Q: The surface this antibody Fv covers is mostly helical: a greasy patch edged by polar and basic side chains, with a loop alongside. It belongs to the target, extracellular matrix protein 1-like from Syngnathidae, the pipefish and seahorse family. Here are the sequences.
Target: PPARPTTLNLPAICSQGQGRPRYPESFFPRSGAGHFRRRAKAINRLESWYAHCCCLDTEDRDAAVLCCTRQAWKQALGQFCIEEFGTMTAHYECCRKQGDERWTCFDSELPNPDYLATPGYIAPTMPVEPDFAFDPIAC
Starting binder, VH and VL: VH: EVQLQQSGPELEKPGASVKISCKASGYTFTTAYMNWVKQSNGKSLEWIGNIDSLSGSTSYNQKFKGRATLTVDKSSSTAYMQLKSLTSEDSAVYYCARLSLDVLQMDYWGQGTTLTVSS VL: DIQMTQSPASLSASVGETVTITCRASKNIGWVLAWYQQKQGKSPQLLVYNADILAEGVPSRFSGSGSGTQFSLKINSLQPEDFGSYYCQHLSYNSVTFGGGTKLEIK

Backbone model:
Amino acid sequence: PPARPTTLNLPAICSQGQGRPRYPESFFPRSGAGHFRRRAKAINRLESWYAHCCCLDTEDRDAAVLCCTRQAWKQALGQFCIEEFGTMTAHYECCRKQGDERWTCFDSELPNPDYLATPGYIAPTMPVEPDFAFDPIAC
Amino acid sequence: EVQLQQSGPELEKPGASVKISCKASGYTFTTAYMNWVKQSNGKSLEWIGNIDSLSGSTSYNQKFKGRATLTVDKSSSTAYMQLKSLTSEDSAVYYCARLSLDVLQMDYWGQGTTLTVSS
Amino acid sequence: DIQMTQSPASLSASVGETVTITCRASKNIGWVLAWYQQKQGKSPQLLVYNADILAEGVPSRFSGSGSGTQFSLKINSLQPEDFGSYYCQHLSYNSVTFGGGTKLEIK
Repeated sequence: PPARPTTLNLPAICSQGQGRPRYPESFFPRSGAGHFRRRAKAINRLESWYAHCCCLDTEDRDAAVLCCTRQAWKQALGQFCIEEFGTMTAHYECCRKQGDERWTCFDSELPNPDYLATPGYIAPTMPVEPDFAFDPIAC
Repeated sequence: EVQLQQSGPELEKPGASVKISCKASGYTFTTAYMNWVKQSNGKSLEWIGNIDSLSGSTSYNQKFKGRATLTVDKSSSTAYMQLKSLTSEDSAVYYCARLSLDVLQMDYWGQGTTLTVSS
Repeated sequence: DIQMTQSPASLSASVGETVTITCRASKNIGWVLAWYQQKQGKSPQLLVYNADILAEGVPSRFSGSGSGTQFSLKINSLQPEDFGSYYCQHLSYNSVTFGGGTKLEIK
């Protein structure tokens, strides 16, 4: 999973999402790819929720969008952890940690910390994930 | 405080269907999964399935697949479990239980709904 | 399929005693194990998660331990409110599985 949204990477999150990979179900073989499917599902979900967060139209938009994308990031990773607990194989190490240690652990796994787009890539149309429950008070 | 309030006791005949509700309060309903658990004879616990309160996506125990249906109504923060083709073996107490994304376990349970299926 | 074998099935003890309940998984489940307490007439309540982490509000006389396939719940200095049933539980990739339960009765 990608790094935590920050003030530095938020412009890329909102402007370059179509240049980042998506993984439709047809990308995977019918069997033998369960762990890759779970990671891909988290990425697809997160990118869908980032797109919704980036469309917020409020006062203090930058702060609201950052808070929304951070909540989306935590919720997508929490759901990934539940699904990873359902594997018959090794559990992802960060999911064992609790509270802020879990989120810091995921943040340290920085596979694309600047949210760079893949050159020449255009994401396929994907089903929109249902909106997550953005809680502006929790900001 | 998180609360899960279940609908009241049910008495049904074999072959009928029942729908049990679980109303959630004290947290944001769409940030958690709702699980359903059957308790037989006051002892045995069996997982029926869960539902992602946000997407409506479900997973079922194979023993209940095809007979149990889990749904949510996000506007009322209520989860439902429908069980059809009832037999006397379905007589049990049924619980809803929240699986929180923070604790990653069933941290709050409803009070239980007693189902009696009499021939 | 992962099976959880819990022992003993029942246990009699006096207030003030220390008891240990065990749970064995049929496969290595790492640390993904929880313990629940159910007092008579009440719903289950989470006691321990991630094998050894106490849930909020649980007294320190409870402790969980173990990893892999062998897990224990220990209750030091039993109190009257500790009598009831105890269940271990694991989340797997395709189900949630409970142990058969341990009924803890006053001696």
Which contacts does the starting design make?

A: Numbering runs sequentially along each chain. VH Leu99 and Leu104 pack on target Ile82, and Leu104 also reaches Cys81, Phe85 and Arg102. VL Trp31 and Val32 cover target Phe85 and His91. Around this core, VL Tyr49 hydrogen-bonds to target Gln98, and the VL Asn50 side chain bonds to the backbone of target Arg96. All of this is computed: structures and outcomes alike are predictions, with no laboratory measurement of binding behind them.

Q: Take p.Tyr33Lys in VH with p.Ile53Asp in VL. Tyr33, in CDR-H1, lightly touches target Gln79 and Ile82; Ile53, in CDR-L2, packs on target Gln98. How do you rate this pair as a modification to the binder's predicted binding?

A: Harmful, most likely; the mutant is predicted to bind worse, and the starting design remains the running best. The model gives no reliable placement for either new residue. Both substitutions put a charge where an uncharged side chain sat, which may weaken the packing.

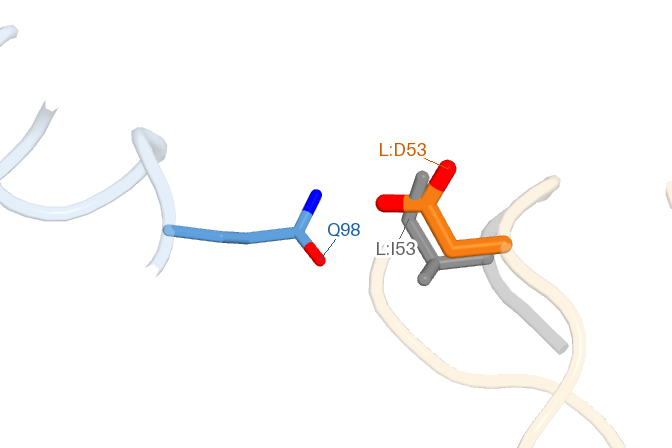
VL p.Ile53Asp laid onto the earlier design's pose near target Gln98, with the old side chain gray, the new one orange and the target blue. The close-ups each come from a single predicted structure, whose polar contacts are dashed; the text goes by what most predictions agree on, which may be fewer bonds.

Q: Next, p.Thr28Phe/p.Thr30Leu, both in CDR-H1 of VH. Thr28 grazes target Ala133, while Thr30 makes a backbone hydrogen bond to target Gln75. Is this mutant worth synthesizing if the goal is stronger predicted binding?

A: Yes, likely worth it: binding is predicted to improve, and both substitutions carry forward in a new running best. Phe28 now packs on target Ala133, Phe134 and Asp135. Leu30 touches Gln75 and Ala133 only lightly, without the backbone bond. VL Tyr93 gains packing on target Ile82, though VL Ile53 loses Gln98. The added aromatic surface at 28 is a plausible reason, but the pair is not separated.

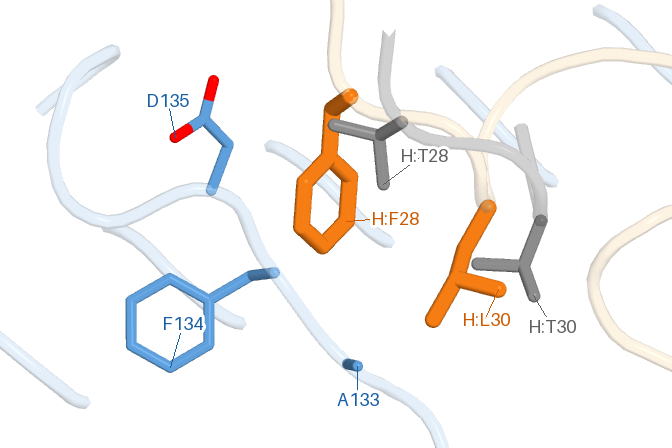
VH p.Thr28Phe/p.Thr30Leu beside target Ala133, Phe134 and Asp135.

Q: Now p.Phe28Ile/p.Asp102Tyr in VH with p.Val32Ser in VL. Phe28 packs on the loop at target Ala133 to Asp135, Asp102 in CDR-H3 makes a backbone hydrogen bond to target Arg102, and Val32 in CDR-L1 packs on target Phe85 and His91. What is the expected binding outcome?

A: Probably diminished binding, by a large margin, so the running best stands. None of the three new residues can be placed with confidence. Ser32 offers less nonpolar surface to Phe85, which may contribute, but the blame cannot be divided.

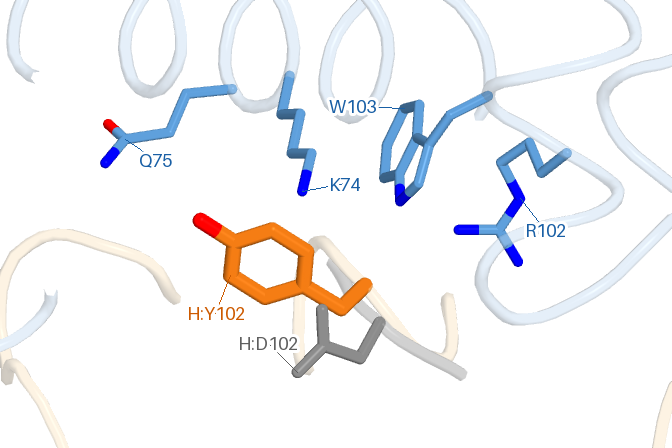
VH p.Asp102Tyr near target Lys74, Gln75, Arg102 and Trp103.

Q: How do you rate p.Leu104Phe in VH with p.Tyr49His in VL? Leu104, in CDR-H3, packs on target Cys81, Ile82, Phe85 and Arg102. Tyr49, a framework residue, hydrogen-bonds to target Gln98.

A: Harmful, most likely, and strongly so in the prediction; the running best is unchanged. No trustworthy pose emerges for Phe104 or His49. The larger ring at 104 may crowd a filled site, or the loss of Tyr49 may matter; this mutant cannot say which.

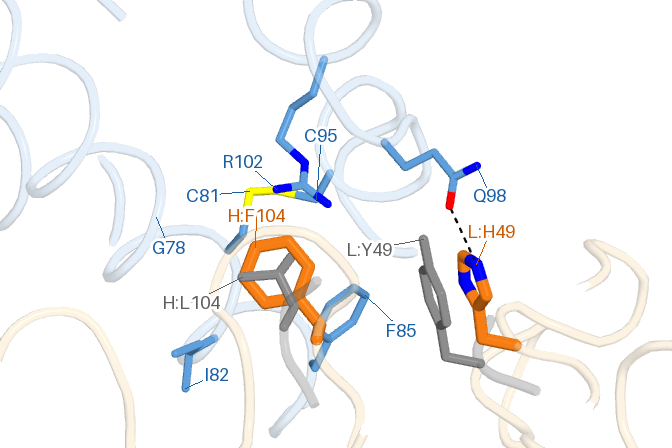
VH p.Leu104Phe and VL p.Tyr49His, drawn with target residues including Phe85, Gln98 and Arg102.

Q: Is p.Phe28Trp/p.Leu104Tyr in VH worth synthesizing for better predicted binding? Phe28 still packs on target Ala133, Phe134 and Asp135, and Leu104 on the Cys81, Ile82, Phe85 and Arg102 cluster.

A: No, it probably binds much worse, and the running best holds. The model is unsure where either new side chain goes. Tyr104 brings a polar hydroxyl into a largely greasy contact, a possible cost, though Trp28 could equally be at fault.

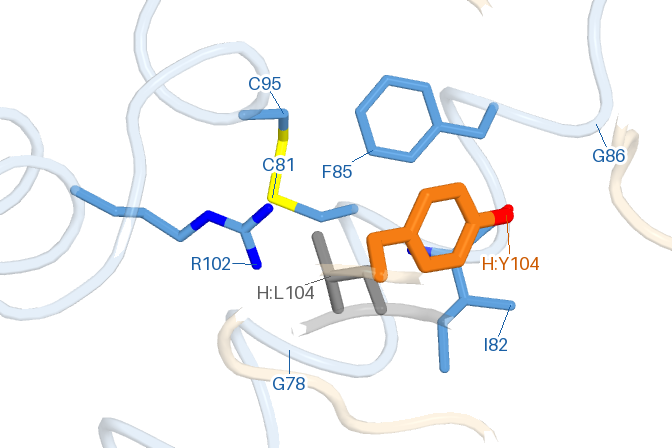
VH p.Leu104Tyr near target Cys81, Ile82, Phe85 and Arg102.

Q: What is the expected outcome of p.Tyr33Ile in VH with p.Asn50Arg in VL? Tyr33 lightly touches target Gln79; the Asn50 side chain, in CDR-L2, hydrogen-bonds to the backbone of target Arg96.

A: Probably diminished binding, again by a wide predicted margin. The running best remains in place, and neither new contact can be read reliably. Arg50 sets a positive charge near target Arg96, so repulsion is a reasonable suspicion, but Ile33 changes at the same time.

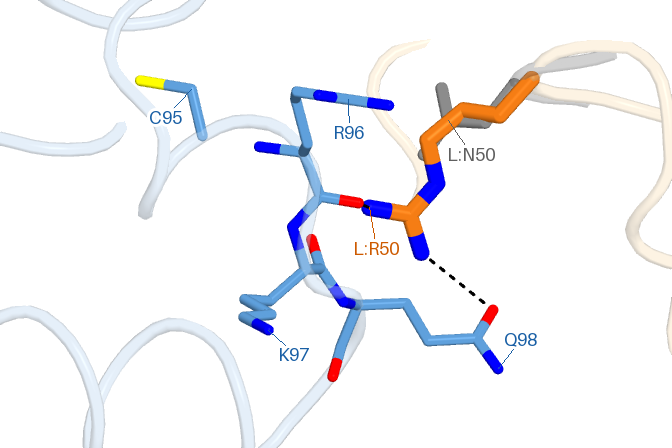
VL p.Asn50Arg near target Arg96, Lys97 and Gln98.

Q: Rate p.Leu30Thr in VH with p.Trp31Phe in VL. Leu30 touches target Gln75 and Ala133 lightly, and Trp31, in CDR-L1, packs on target Phe85, His91, Cys95 and Arg96.

A: Harmful, most likely, with a large predicted loss; the running best keeps Leu30 and Trp31. The new residues have no dependable pose. Phe31 is smaller than Trp and may cover less of that broad contact, while Thr30 restores the starting residue, so the two effects stay tangled.

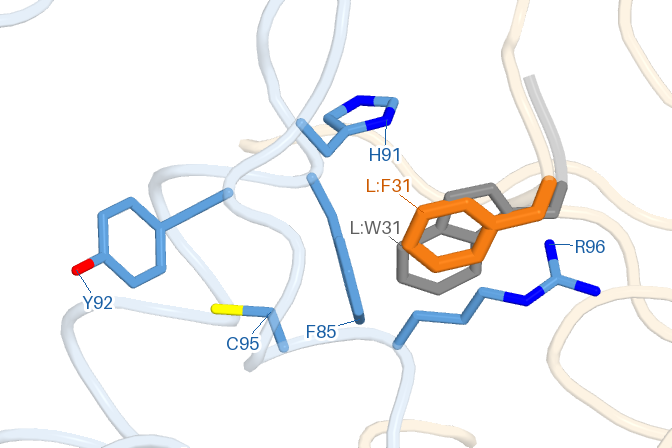
VL p.Trp31Phe beside target Phe85, His91, Cys95 and Arg96.

Q: Is p.Leu54Ala in VH with p.Tyr93Asp in VL worth synthesizing? Leu54, in CDR-H2, lightly touches target Trp49, Gln75 and Asp131. Tyr93, in CDR-L3, packs on target Ile82 and Glu83.

A: Yes, likely worth it; binding is predicted to improve, and both substitutions join the running best. Ala54 keeps only light contact, with target Asp131 and Ala133. Asp93 still packs on Ile82 and Glu83 and adds a backbone-to-backbone hydrogen bond with Ile82. The VL His90 side chain now bonds to the backbone of Phe85, and VL Ser92 packs on Phe85. These new contacts may outweigh the awkward placing of Asp93 near Glu83, which is also negative.

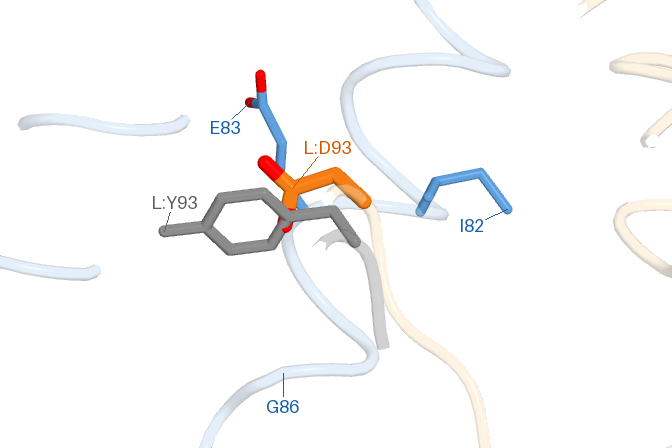
VL p.Tyr93Asp near target Ile82, Glu83 and Gly86.

Q: What should be expected of p.Phe28Leu/p.Tyr33Val in VH with p.Leu91Pro in VL? Phe28 packs on target Ala133, Phe134 and Asp135, Tyr33 lightly touches Gln79, and Leu91, in CDR-L3, lightly touches Ile82 and Phe85.

A: Probably diminished binding, by a large margin, leaving the running best as it was. No new residue is confidently placed. Both VH substitutions remove an aromatic ring, and proline can stiffen a loop; any of the three could be responsible.

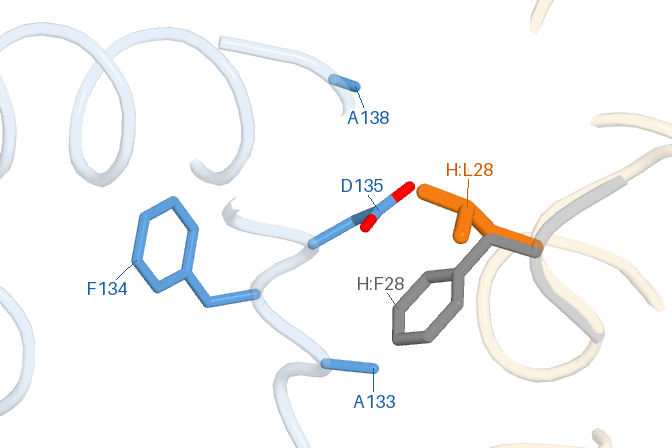
VH p.Phe28Leu laid onto the earlier design's pose, near target Ala133, Phe134, Asp135 and Ala138.

Q: Rate p.Leu101Met in VH with p.Leu91Met in VL. Leu101, in CDR-H3, packs on target Gly78 and Gln79; Leu91 lightly touches Ile82 and Phe85.

A: Harmful, most likely: predicted binding is worse, and the running best stays. Locally the contacts look richer. Met101 adds Ile82 and a backbone hydrogen bond to Arg102, and Met91 packs on Phe85. Elsewhere in VL, Lys27 loses target Met88, Ile29 loses a backbone bond to His91, and Val32 loses His91. Those losses may explain the drop.

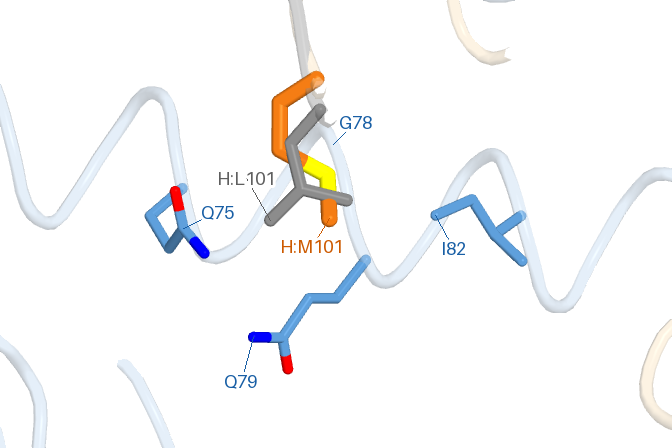
VH p.Leu101Met near target Gln75, Gly78, Gln79 and Ile82.

Q: Is p.Leu104Phe in VH with p.Asn28Trp in VL worth synthesizing? Leu104 packs on target Gly78, Cys81, Ile82, Phe85 and Arg102, while Asn28, in CDR-L1, grazes Met88.

A: Probably not; predicted binding looks about unchanged, and the running best is kept. Phe104 holds all five contacts, and Trp28 packs on target Met88, Thr89, Ala90 and His91. In exchange, VH Leu101 loses Gly78 and VL Tyr49 loses its hydrogen bond to Gln98. Gains and losses may cancel.

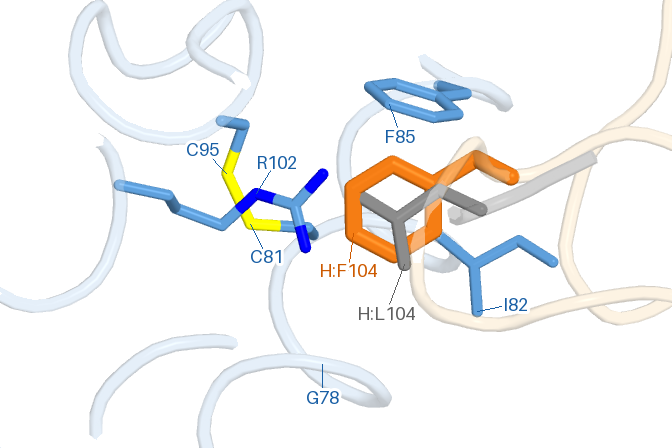
VH p.Leu104Phe near target Gly78, Cys81, Ile82, Phe85 and Arg102.

Q: What is the expected outcome of p.Thr31Val/p.Ser55Thr in VH? Thr31, in CDR-H1, lightly touches target Gln75 and Ala133; Ser55, in CDR-H2, lightly touches Pro130 and Asp131.

A: Probably diminished binding; the predicted loss is plain, and the running best does not change. Yet Val31 packs on Gln75, and VL Leu91 gains packing on Phe85. Thr55 keeps a light touch on Pro130 but not Asp131. These contacts do not account for the result.

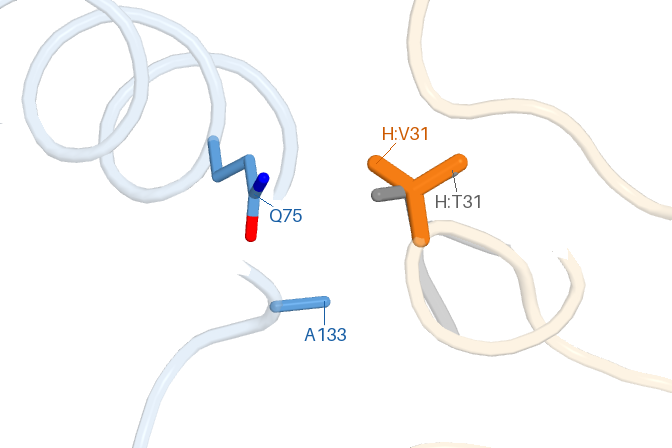
VH p.Thr31Val near target Gln75 and Ala133.

Q: Rate p.Thr31Asn/p.Asp52Asn in VH with p.Leu91Ile in VL. Thr31 lightly touches target Gln75 and Ala133, Asp52 in CDR-H2 grazes Gln79, and Leu91 lightly meets Ile82 and Phe85.

A: Beneficial, most likely: binding is predicted to improve, and all three substitutions enter the running best. Asn31 packs on Gln75, Asn52 still grazes Gln79, and Ile91 lightly touches Phe85. VH Tyr33 gains a hydrogen bond to Gln79 and Leu101 gains Ile82, though Leu104 loses Ile82. A polar amide at 31 may suit polar Gln75, but the three are not tested apart.

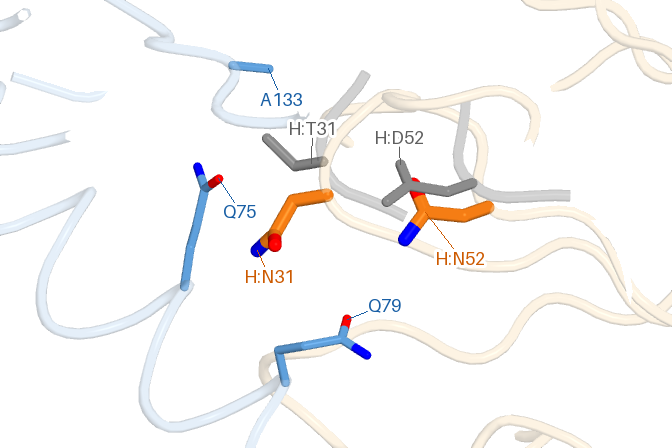
VH p.Thr31Asn/p.Asp52Asn near target Gln75, Gln79 and Ala133.

Q: Is p.Leu30Thr in VH with p.Asn28Ser in VL worth synthesizing? Leu30 now packs on target Ala133, and Asn28 lightly touches Met88.

A: No, it probably binds much worse, so the running best retains Leu30 and Asn28. Neither replacement settles into a credible pose. Thr30 is more polar and may pack less well on Ala133, though Ser28 changes alongside it.

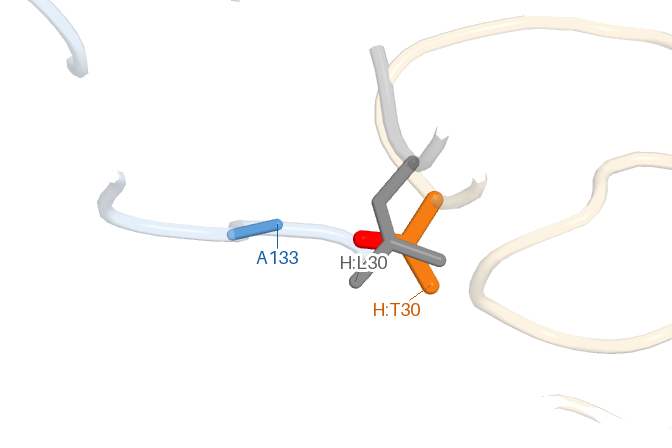
VH p.Leu30Thr near target Ala133.

Q: What is the expected outcome of p.Tyr33His/p.Ser55Gly in VH? Tyr33 packs on and hydrogen-bonds to target Gln79, and Ser55 packs on Asp131.

A: Probably unchanged binding, so the running best carries on. His33 only lightly touches Gln79 and Ile82. Gly55 makes a backbone hydrogen bond to Asp131, joined by a Ser57 hydrogen bond and Asn52 packing on the same residue, while Ala54 packs on Phe132. The new loop contacts may offset what Tyr33 loses.

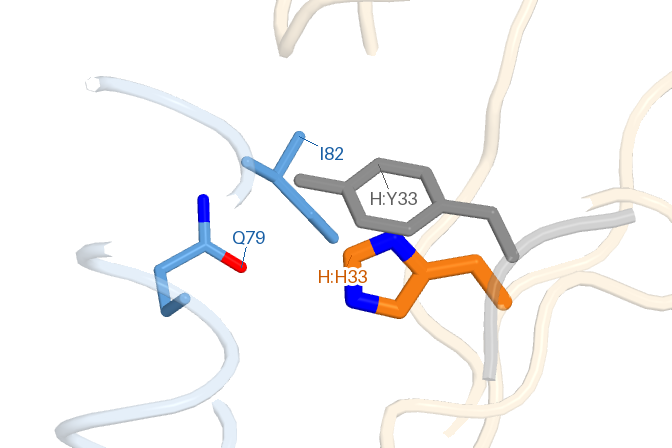
VH p.Tyr33His near target Gln79 and Ile82.

Q: Rate p.Tyr49Leu/p.Asp52Tyr, both in VL. Tyr49 packs on target Gln98, and Asp52, in CDR-L2, forms a salt bridge with Arg96.

A: Neutral, most likely; predicted binding is about the same, and the running best stays. Leu49 still packs on Gln98, and Tyr52 packs on Arg96 in place of the salt bridge. VH Asn52 gains Asp131, VH Leu101 gains Gln79 and VL Ile91 gains Ile82. Added packing may compensate for the lost charge pairing.

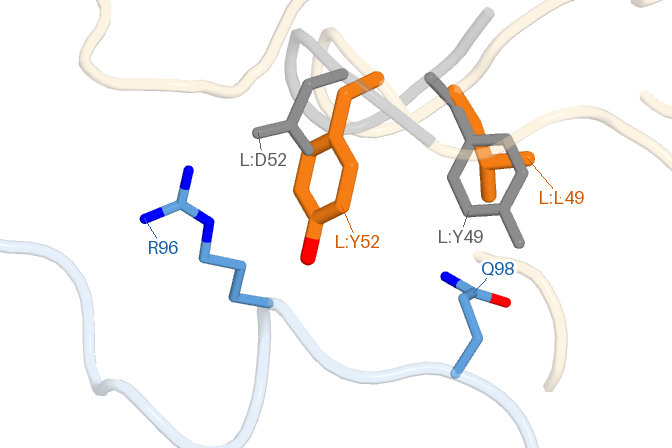
VL p.Tyr49Leu/p.Asp52Tyr near target Arg96 and Gln98.

Q: Is p.Asn28Leu/p.Ile91Met in VL worth synthesizing? Asn28 grazes target Met88, and Ile91 lightly touches Phe85.

A: No, it probably binds much worse, and the running best is retained. Leu28 finds no steady contact, although Met91 packs on Phe85. VH Asn52, Leu101 and Leu104 gain Asp131, Gln75 and Ile82 respectively. Against that, VH Tyr33 loses both its packing and its hydrogen bond on Gln79, and VL His90 loses its bond to the Phe85 backbone. Losing those polar contacts may outweigh the gains.

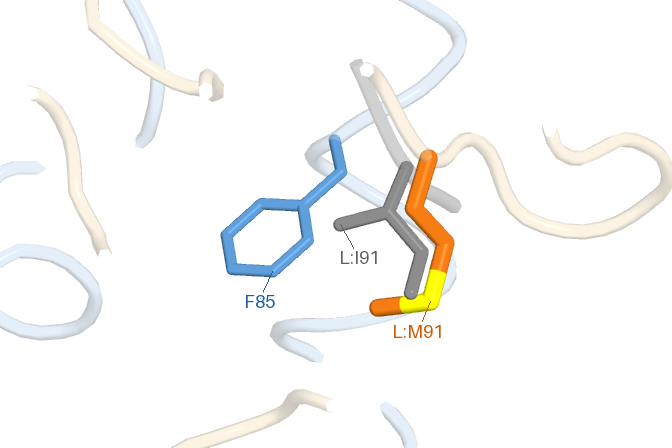
VL p.Ile91Met near target Phe85.

Q: Which design is best overall, and how does it differ from the start?

A: It is the mutant that brought in VH Asn31, VH Asn52 and VL Ile91, on top of VH Phe28, Leu30 and Ala54 and VL Asp93. Its predicted binding is far better than the starting design's, and its modelled interface is confident.
Best design, VH and VL: VH: EVQLQQSGPELEKPGASVKISCKASGYFFLNAYMNWVKQSNGKSLEWIGNINSASGSTSYNQKFKGRATLTVDKSSSTAYMQLKSLTSEDSAVYYCARLSLDVLQMDYWGQGTTLTVSS VL: DIQMTQSPASLSASVGETVTITCRASKNIGWVLAWYQQKQGKSPQLLVYNADILAEGVPSRFSGSGSGTQFSLKINSLQPEDFGSYYCQHISDNSVTFGGGTKLEIK

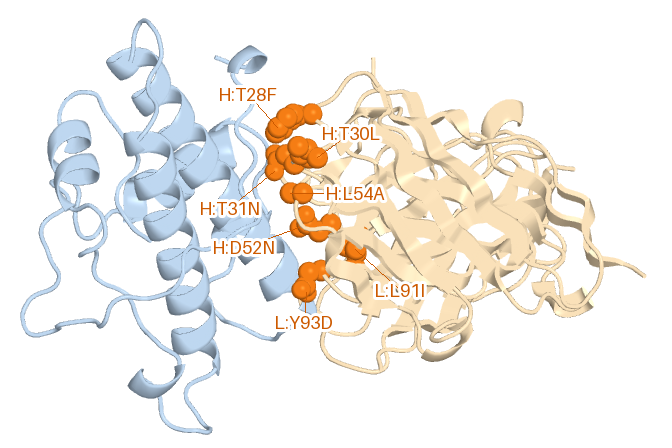
The whole final complex, with the target pale blue, the binder pale orange and the side chains that differ from the start shown as orange spheres.

Q: What does this target want from a binder?

A: The predictions favor a greasy core with polar contacts around it. In VH, Leu99, Leu101 and Leu104 serve the patch around target Gly78, Ile82 and Phe85. Leu104 should stay nonpolar: Phe is tolerated in one pairing but not another, and the one mutant with Tyr fares badly. In VL, Trp31 and Val32 cover Phe85, and the mutants that shrink or polarize them do poorly, always alongside other changes.

On the loop near target Ala133, an aromatic Phe28 and a nonpolar Leu30 in VH are favored. Ile, Trp and Leu at 28, and a return to Thr at 30, appear only in losing combinations. Asn31 sits well by Gln75, where Val does not help. At VH 33, Tyr is the safest choice: Lys, Ile and Val all fall in losing mutants, while His breaks even beside Gly55.

Near target Arg96, VL Asn50 and Asp52 supply polar and acidic partners. Extra positive charge there looks risky, though Tyr52 is tolerated in its pairing. At VL 91, Ile is in the best design, while Pro and Met occur only in losing mutants. Asp93 is acceptable despite nearby Glu83. Because every mutant combines substitutions, these are leanings rather than isolated effects.